# Designing a minibinder for a bacterial chemoreceptor zinc-binding domain

Our target is a bacterial chemoreceptor zinc-binding domain-containing protein.

The target sequence: MNDSEKKEKINAAISAHFAWFGRIKNAIATGKSEFNPDVVKADSKCEFGQWIYSDMRGMCPNEKVFQDIRTTHAEFHKLASEALSMALSGQQAAATNEIAPSGKLTILSGKLVLLLRQL

The starting binder: MDELLRQLLEILDFLVENLNISDPFVLRLFEALMIAYIMKDPSALRSVKESFERVEEEFEGNPDREEIFRRFKRKVEDFLEVLEEEIRRAEENQ

Here is the predicted structure of the unmutated complex.
Amino acid sequence: MNDSEKKEKINAAISAHFAWFGRIKNAIATGKSEFNPDVVKADSKCEFGQWIYSDMRGMCPNEKVFQDIRTTHAEFHKLASEALSMALSGQQAAATNEIAPSGKLTILSGKLVLLLRQL
Amino acid sequence: MDELLRQLLEILDFLVENLNISDPFVLRLFEALMIAYIMKDPSALRSVKESFERVEEEFEGNPDREEIFRRFKRKVEDFLEVLEEEIRRAEENQ
């Protein structure tokens, strides 16, 4: 993979994961979502997850960077699933706290973006 | 990819290359910028401005870093101008 292709995949990954904030906000507002929390929880289903579990390990400068990316991404999916589940079960305030400026999902998003700059 | 996201990622590249991203004030500023992109609301803009002032204090009186900081400040101001316009347009459509 050349540097241009890598940069595009990184930017696509960031864009795709930031989109979860809008999806969760919509679920909070409507009580509905086209996304199933059990499916969202799986970090291997999205394109970025497929990249992690295929050839990303060899592209990282060391094993720690790879494992930090993998675990941070897995935790993002876990927390996105939990926030979505809260929104769908009438726990709108709890879901709102997850995506708030100091919320757990927001913190993980920042960590993931910073880690992706090490590829 | 939209223009605001492109600008946010350019600011991140600048922070990593020219500033110490491990510095708590620099990290907090990036987090504030990211939150402003995600939330697109006036309170997020205030948080960016407050965080920026904290980082700016770190560069005051340091002539070796003045040009780097001037370039950084321009990038943040450009990002905020676009974001403010998007917020204004969204409010007009309500």

Every structure and every change in binding discussed here comes from computation, and none has been measured.

## The N-terminus and the helical framework

In trial 1, we mutate the binder's Met1 to Asn. This terminal methionine rests against the target's Asn11. The variant is predicted to bind more weakly than the starting design, our first baseline, so Met1 stays. The model cannot place the variant reliably, but a short amide may offer less nonpolar contact than methionine.

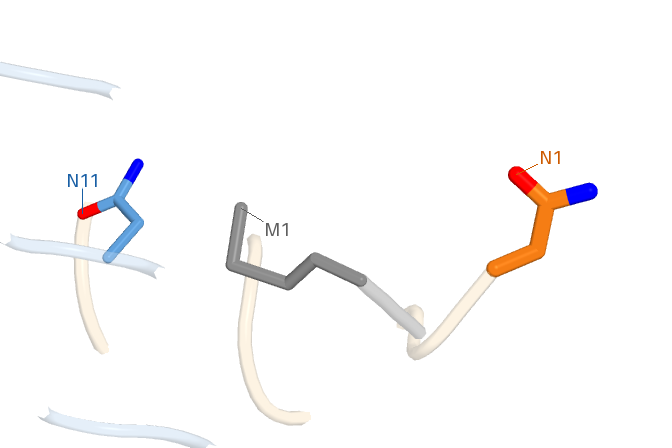
Met1 to Asn, overlaid on the earlier pose near the target's Asn11, with the old side chain gray, the new one orange and the target blue. In every panel, a dashed line is a polar contact in that particular model; the description keeps to bonds found in a majority of the models.

Trial 2 takes Phe30 to Lys in helix 2, where the ring lies against the target's Val113 and Leu114. This underperforms in silico and is dropped. The new pose is uncertain, though burying a charge against such a nonpolar patch is probably costly.

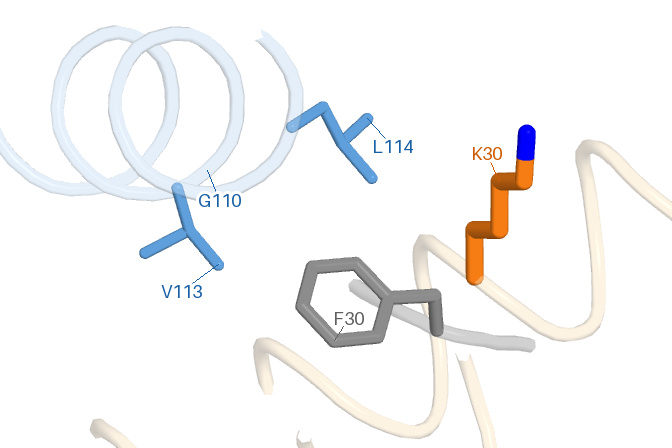
Phe30 to Lys, with the target's Gly110, Val113 and Leu114.

Trial 3 is Phe69 to Leu, at a helix 4 position with no lasting target contact. It is predicted to be beneficial and becomes the baseline. Leucine makes no steady contact either, so the interface does not explain the gain.

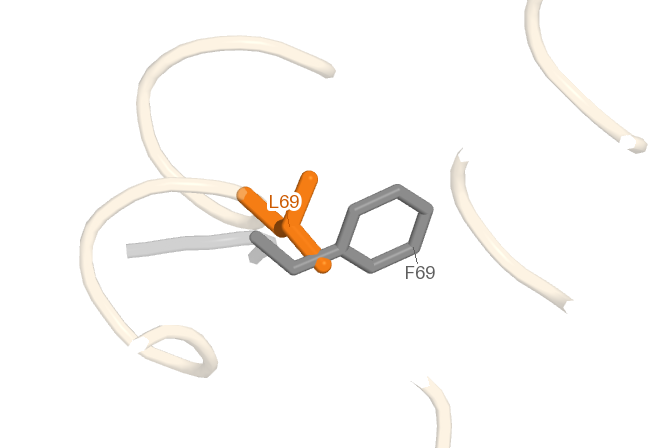
Phe69 to Leu, with no target residue near enough to show.

Trial 4 pairs Leu9 to Gln with Asp13 to Glu in helix 1. Leu9 touches the target's Asn11 and Ile14, while Asp13 forms salt bridges with its Lys7 and Arg117. The pair is predicted to bind much more weakly, and we discard it. No dependable pose emerges. Making position 9 polar may be the problem, but we cannot separate that from lengthening the acid.

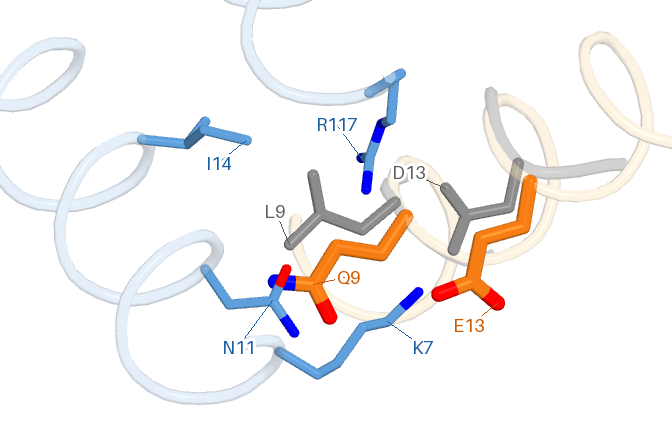
Leu9 to Gln and Asp13 to Glu, overlaid on the earlier pose with the target's Lys7, Asn11, Ile14 and Arg117.

## The face around the target's Phe18 and Phe21

Trial 5 combines Phe14 to Tyr, away from the target, with Met39 to Phe, where methionine meets the target's Ala100 and Pro101. The variant is predicted to bind much more tightly, and both mutations enter the baseline. Phe39 keeps those partners and adds the target's Phe21 and Ile99, while Tyr14 stays off the interface. Elsewhere, the binder's Val16 reaches the target's Arg117, and Phe30 its Gly110. A ring filling the space between helix and loop is a plausible explanation, although neither mutation is tested alone.

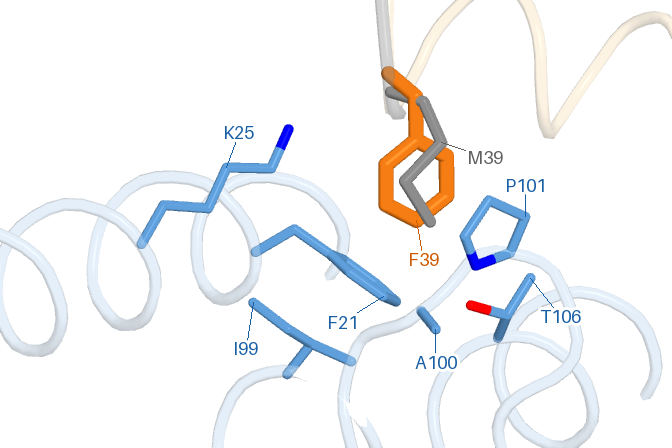
Met39 to Phe, with the target's Phe21, Lys25, Ile99, Ala100, Pro101 and Thr106.

Trial 6 brings Leu8 to Phe, Met34 to Ile and Ser47 to Asp. Leu8 grazes the target's Phe18, Met34 covers its Phe18, Ser109 and Gly110, and Ser47 in helix 3 has no regular partner. Together they are predicted to be strongly deleterious, so the baseline stands.

Phe8 now leans on the target's Phe18, while Ile34 touches its Gly110 and Val113. The binder's Asp13 and Glu17 gain contacts with Arg117, but Leu5 loses the target's Ser15 and Phe18, and Leu9 its Ile14. Helix 1 may be sitting differently, though we cannot assign that to one mutation.

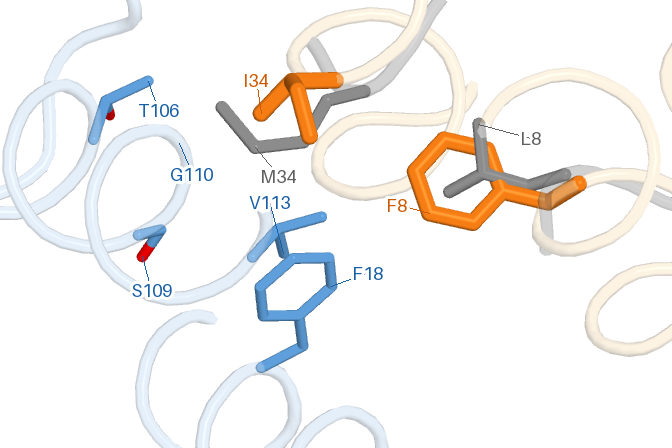
Met34 to Ile and Leu8 to Phe, with the target's Phe18, Thr106, Ser109, Gly110 and Val113.

Trial 7 makes Leu5 to Met, Ile35 to Leu and Ser47 to Asp. Leu5 contacts the target's Ser15 and Phe18, Ile35 contacts its Pro101 and Thr106, and Ser47 is clear of it. This set underperforms badly in silico and is set aside.

Met5 now meets the target's Ile14 and Phe18, Leu35 adds its Phe21, and Asp47 brushes its Pro101. The binder's Leu9 loses the target's Asn11 and Ile14, and Asp13 its Lys7. Asp47 appears in both this trial and the previous one, which makes it a suspect without isolating it.

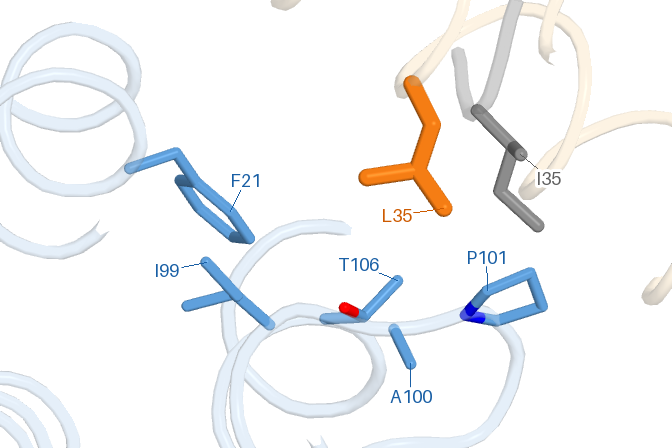
Ile35 to Leu, with the target's Phe21, Ile99, Ala100, Pro101 and Thr106.

Trial 8 changes Ile38 to Val, where helix 2 sits against the target's Phe18 and Phe21. Binding is predicted to be much weaker, and we keep isoleucine. Valine still reaches both rings, while the binder's Val16 loses the target's Arg117. One less methyl group may loosen the fit in this particular design, but the contacts hardly account for so large an effect.

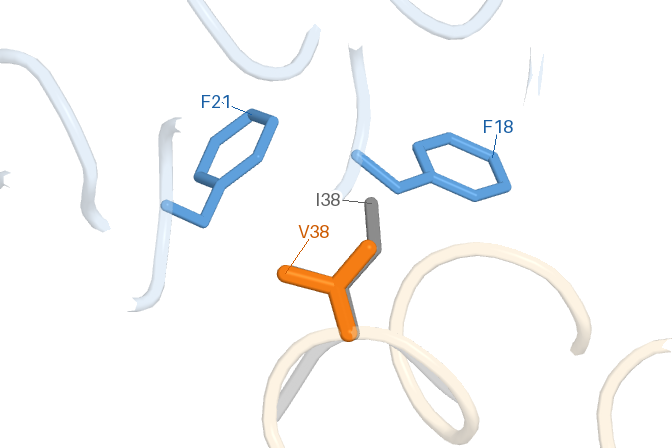
Ile38 to Val, with the target's Phe18 and Phe21.

Trial 9 combines Leu12 to Ala, Glu31 to Ala and Ile35 to Leu. Leu12 only skims the target's Val113 and Arg117, Glu31 has no steady partner, and Ile35 touches the target's Pro101 and Thr106. The variant outperforms the baseline in silico, and all three mutations go forward.

Ala12 settles against the target's Arg117, Ala31 meets its Thr106 and Ile107, and Leu35 adds its Phe21 and Ala100. Along helix 1, Leu8, Leu9 and Val16 gain the target's Phe18, Arg117 and Leu114, respectively, while Leu5 lets go and Leu9 leaves its Asn11. Smaller side chains may let the helices approach more closely, but the credit belongs to the group.

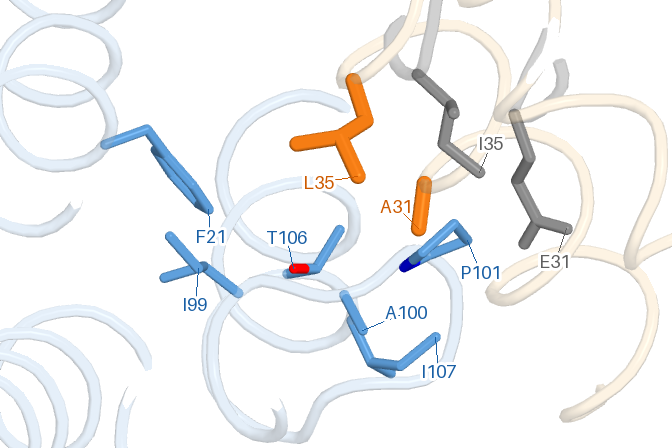
Ile35 to Leu and Glu31 to Ala, with the target's Phe21, Ile99, Ala100, Pro101, Thr106 and Ile107.

## The loop after helix 1 and its neighbors

Trial 10 introduces Ile21 to Thr, Arg28 to Gly and Arg71 to Glu. Ile21, in the loop, touches the target's Leu114, Arg28 lies along its Ile107, and Arg71 in helix 4 makes no contact. The combination is predicted to be neutral and is not kept. Thr21 still reaches Leu114, and Gly28 only grazes Ile107. The binder's Leu27 picks up the target's Ile107 and Gly110, perhaps compensating.

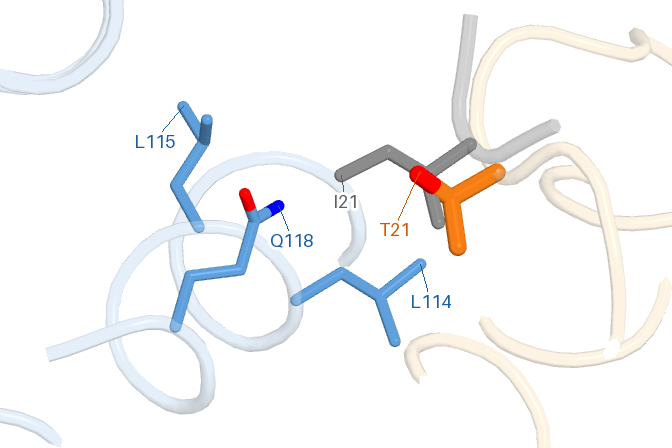
Ile21 to Thr, with the target's Leu114, Leu115 and Gln118.

Trial 11 joins Asn20 to Asp, at a loop position without a target partner, to Ile38 to Val, again beside the target's Phe18 and Phe21. Predicted binding is essentially unchanged, as is our baseline. Val38 retains both rings, and Asp20 finds no partner. Compare trial 8: either the intervening mutations or Asp20 may offset the smaller side chain, so its cost seems to depend on context.

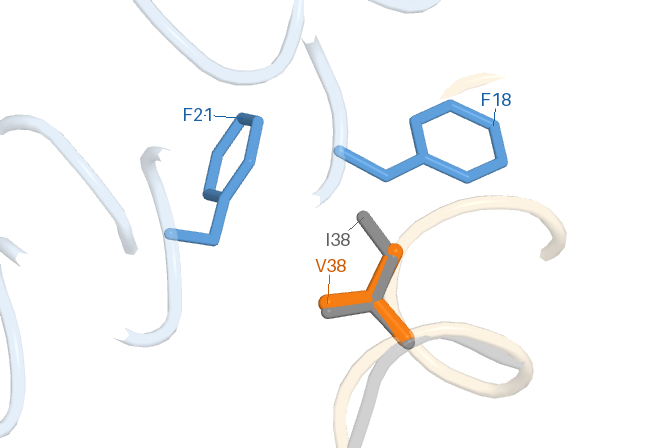
Ile38 to Val, alongside the target's Phe18 and Phe21.

Trial 12 is Ser22 to Glu, another loop position with no steady contact. It performs on a par with the baseline in silico, and serine stays. Glu22 forms a salt bridge with the target's Lys64 but also approaches its Asp68, so attraction and repulsion may cancel.

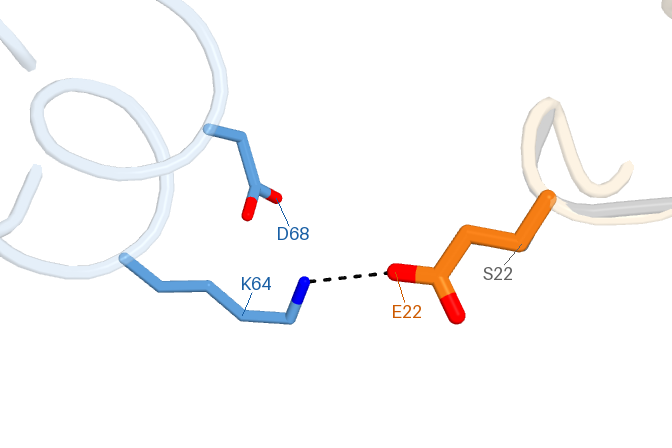
Ser22 to Glu, with the target's Lys64 and Asp68.

## Along helix 1

Trial 13 tests Leu8 to Phe alone, where leucine now rests on the target's Phe18. The mutation is predicted to be neutral and is left behind. The ring keeps Phe18 and adds the target's Val113, yet leucine apparently supplies enough nonpolar surface already.

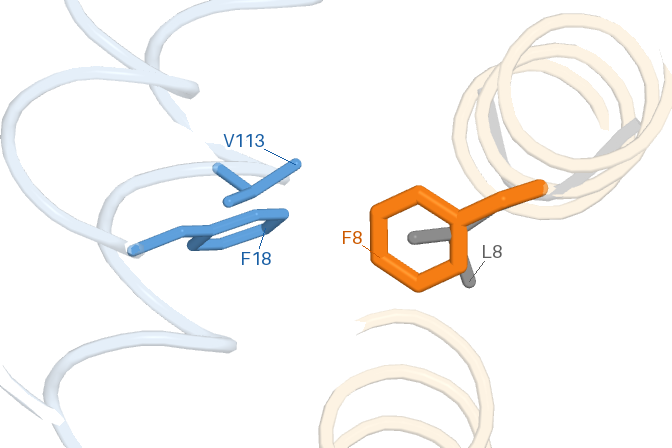
Leu8 to Phe, with the target's Phe18 and Val113.

Trial 14 takes Asp13 to Gln, at the salt bridge with the target's Arg117. The variant is predicted to bind about as tightly, so aspartate remains. Glutamine hydrogen bonds to the same arginine, although the binder's Leu9 loses touch with it. A neutral polar partner seems sufficient here.

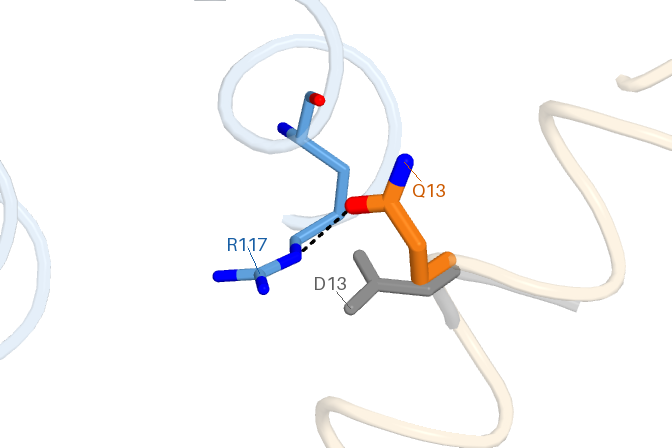
Asp13 to Gln, with the target's Arg117.

Trial 15 is Leu15 to Ile, where leucine contacts the target's Leu114. This is predicted to bind more tightly and becomes the baseline. Isoleucine has the same partner, so the contacts do not explain the gain. Branching nearer the backbone may simply fit better.

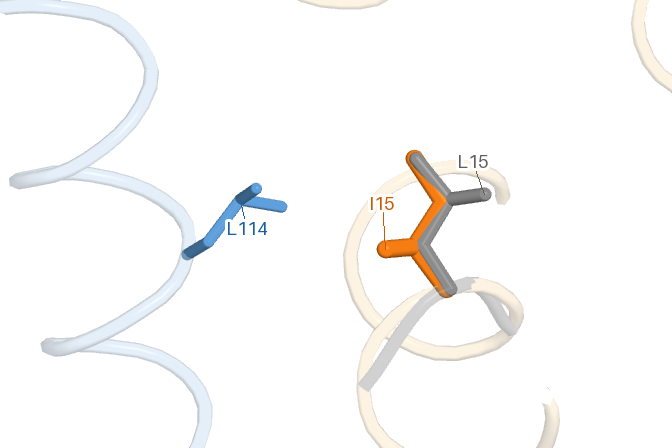
Leu15 to Ile, with the target's Leu114.

## Where helices 1 and 2 meet the target

Trial 16 pairs Met34 to Ile with Glu92 to Ala. Met34 now spans the target's Phe18, Phe21, Thr106 and Ser109, while Glu92 in helix 4 is off the interface. The pair is predicted to be neutral, and we keep neither. Ile34 retains only Phe18, and the binder's Arg28 gains the target's Ser102. Methionine's longer reach seems dispensable in this setting.

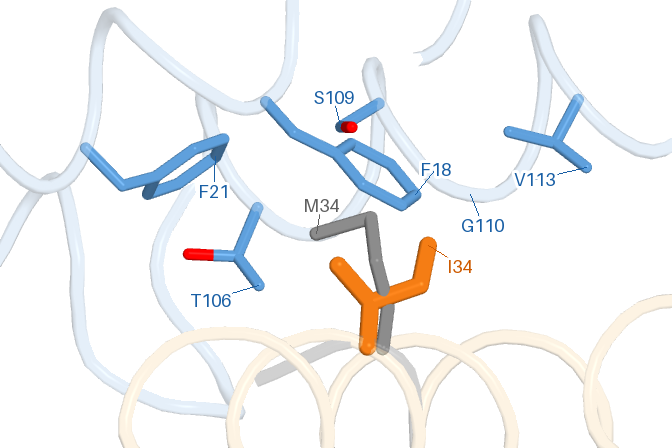
Met34 to Ile, with the target's Phe18, Phe21, Thr106, Ser109, Gly110 and Val113.

Trial 17 changes Leu9 to Ile, next to the target's Arg117. It matches the baseline in silico and is not adopted. Isoleucine keeps that contact, suggesting that either nonpolar shape can lie along the arginine.

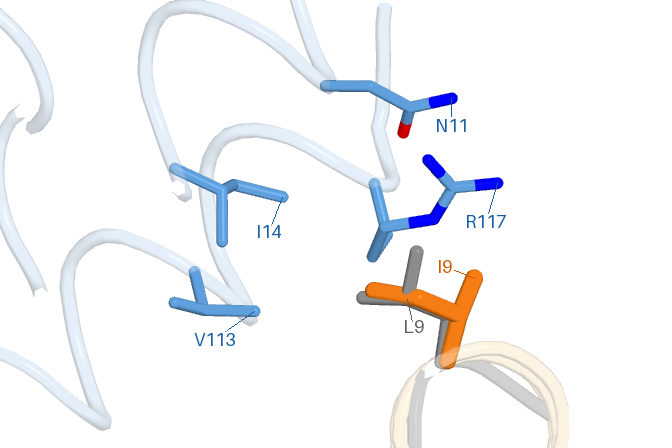
Leu9 to Ile, with the target's Asn11, Ile14, Val113 and Arg117.

Trial 18 combines Leu8 to Phe, Ile21 to Thr and Glu66 to Gly. Leu8 touches the target's Phe18, Ile21 its Leu114, and Glu66 in helix 4 has no partner. Predicted binding holds level, so the baseline stays. Phe8 again adds the target's Val113, and Thr21 keeps Leu114. The binder's Arg28 gains the target's Ser102 as Ala12 loses its Arg117, possibly an even exchange.

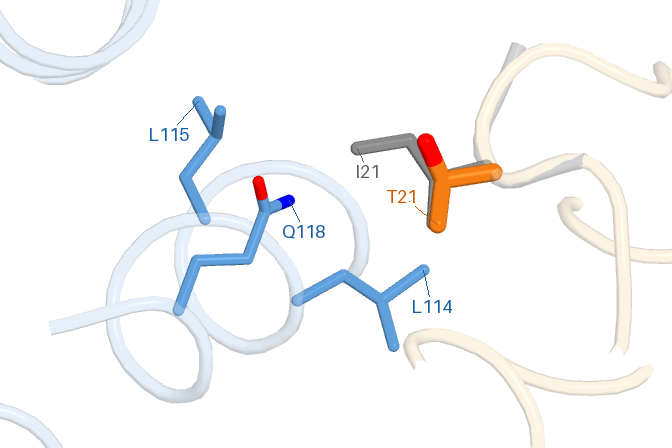
Ile21 to Thr, shown with the target's Leu114, Leu115 and Gln118.

Trial 19 makes Phe30 to Val and Met34 to Ile. Phe30 covers the target's Gly110, Val113 and Leu114, and Met34 its Phe18, Phe21, Thr106 and Ser109. The pair is predicted to be neutral and is not carried forward. Val30 keeps Gly110 and Leu114, while Ile34 keeps Phe18 and Ser109. Again the binder's Arg28 gains Ser102 and Ala12 loses Arg117. Set beside the lysine of trial 2, this suggests that position 30 needs nonpolar character more than a ring.

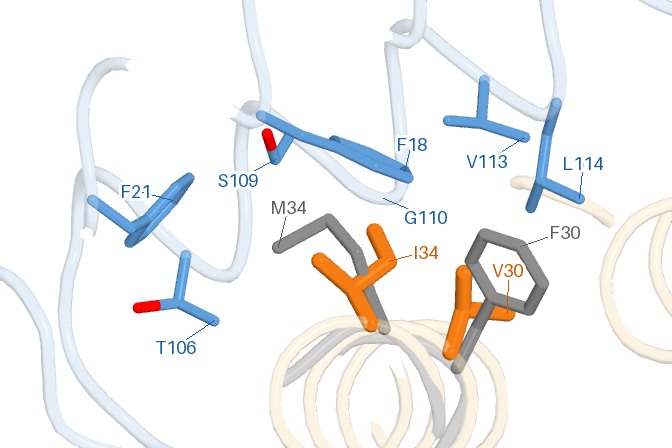
Met34 to Ile and Phe30 to Val, with the target's Phe18, Phe21, Thr106, Ser109, Gly110, Val113 and Leu114.

## What the target wants

The best design is the baseline from trial 15: MDELLRQLLEIADYIVENLNISDPFVLRLFAALMLAYIFKDPSALRSVKESFERVEEEFEGNPDREEILRRFKRKVEDFLEVLEEEIRRAEENQ

It carries Leu12 to Ala, Phe14 to Tyr, Leu15 to Ile, Glu31 to Ala, Ile35 to Leu, Met39 to Phe and Phe69 to Leu. It is predicted to bind much more tightly than the starting design, with a confidently modelled interface.

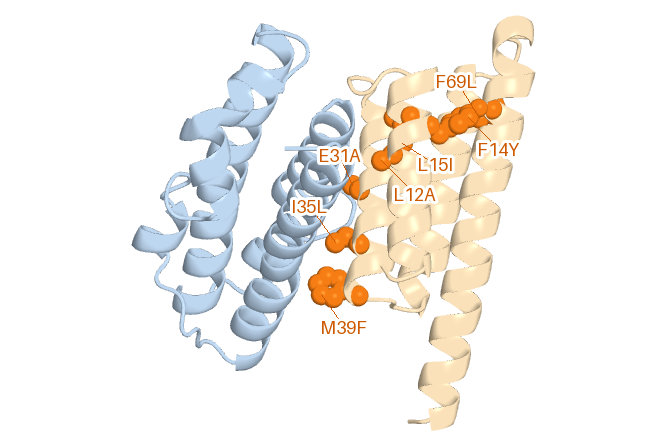
The final complex, with the target pale blue, the binder pale orange and side chains that differ from the start as orange spheres.

The predictions favor a largely nonpolar helix 2. The binder's Met34, Leu35, Tyr37, Ile38 and Phe39 gather around the target's Phe18 and Phe21, with Leu35 also reaching its Ala100 and Pro101, and Phe39 now touching its Gly22 and Lys25. A ring at binder position 39 and small side chains at 12 and 31 belong to favored combinations, though none is isolated.

Against the target's Leu114, the predictions favor isoleucine at binder position 15, supported by Val16, Ile21 and a nonpolar residue at 30. Position 8 accepts leucine or phenylalanine. Beside the target's Arg117, position 9 takes leucine or isoleucine, and position 13 takes aspartate or glutamine.

The predictions argue against lysine at binder position 30, Asn at position 1 in the starting design, and Gln9 paired with Glu13. They also call for caution with Asp47 and with shortening Ile38. Extra contacts alone bring no assured gain, especially a salt bridge that places the binder's charge beside a like charge on the target.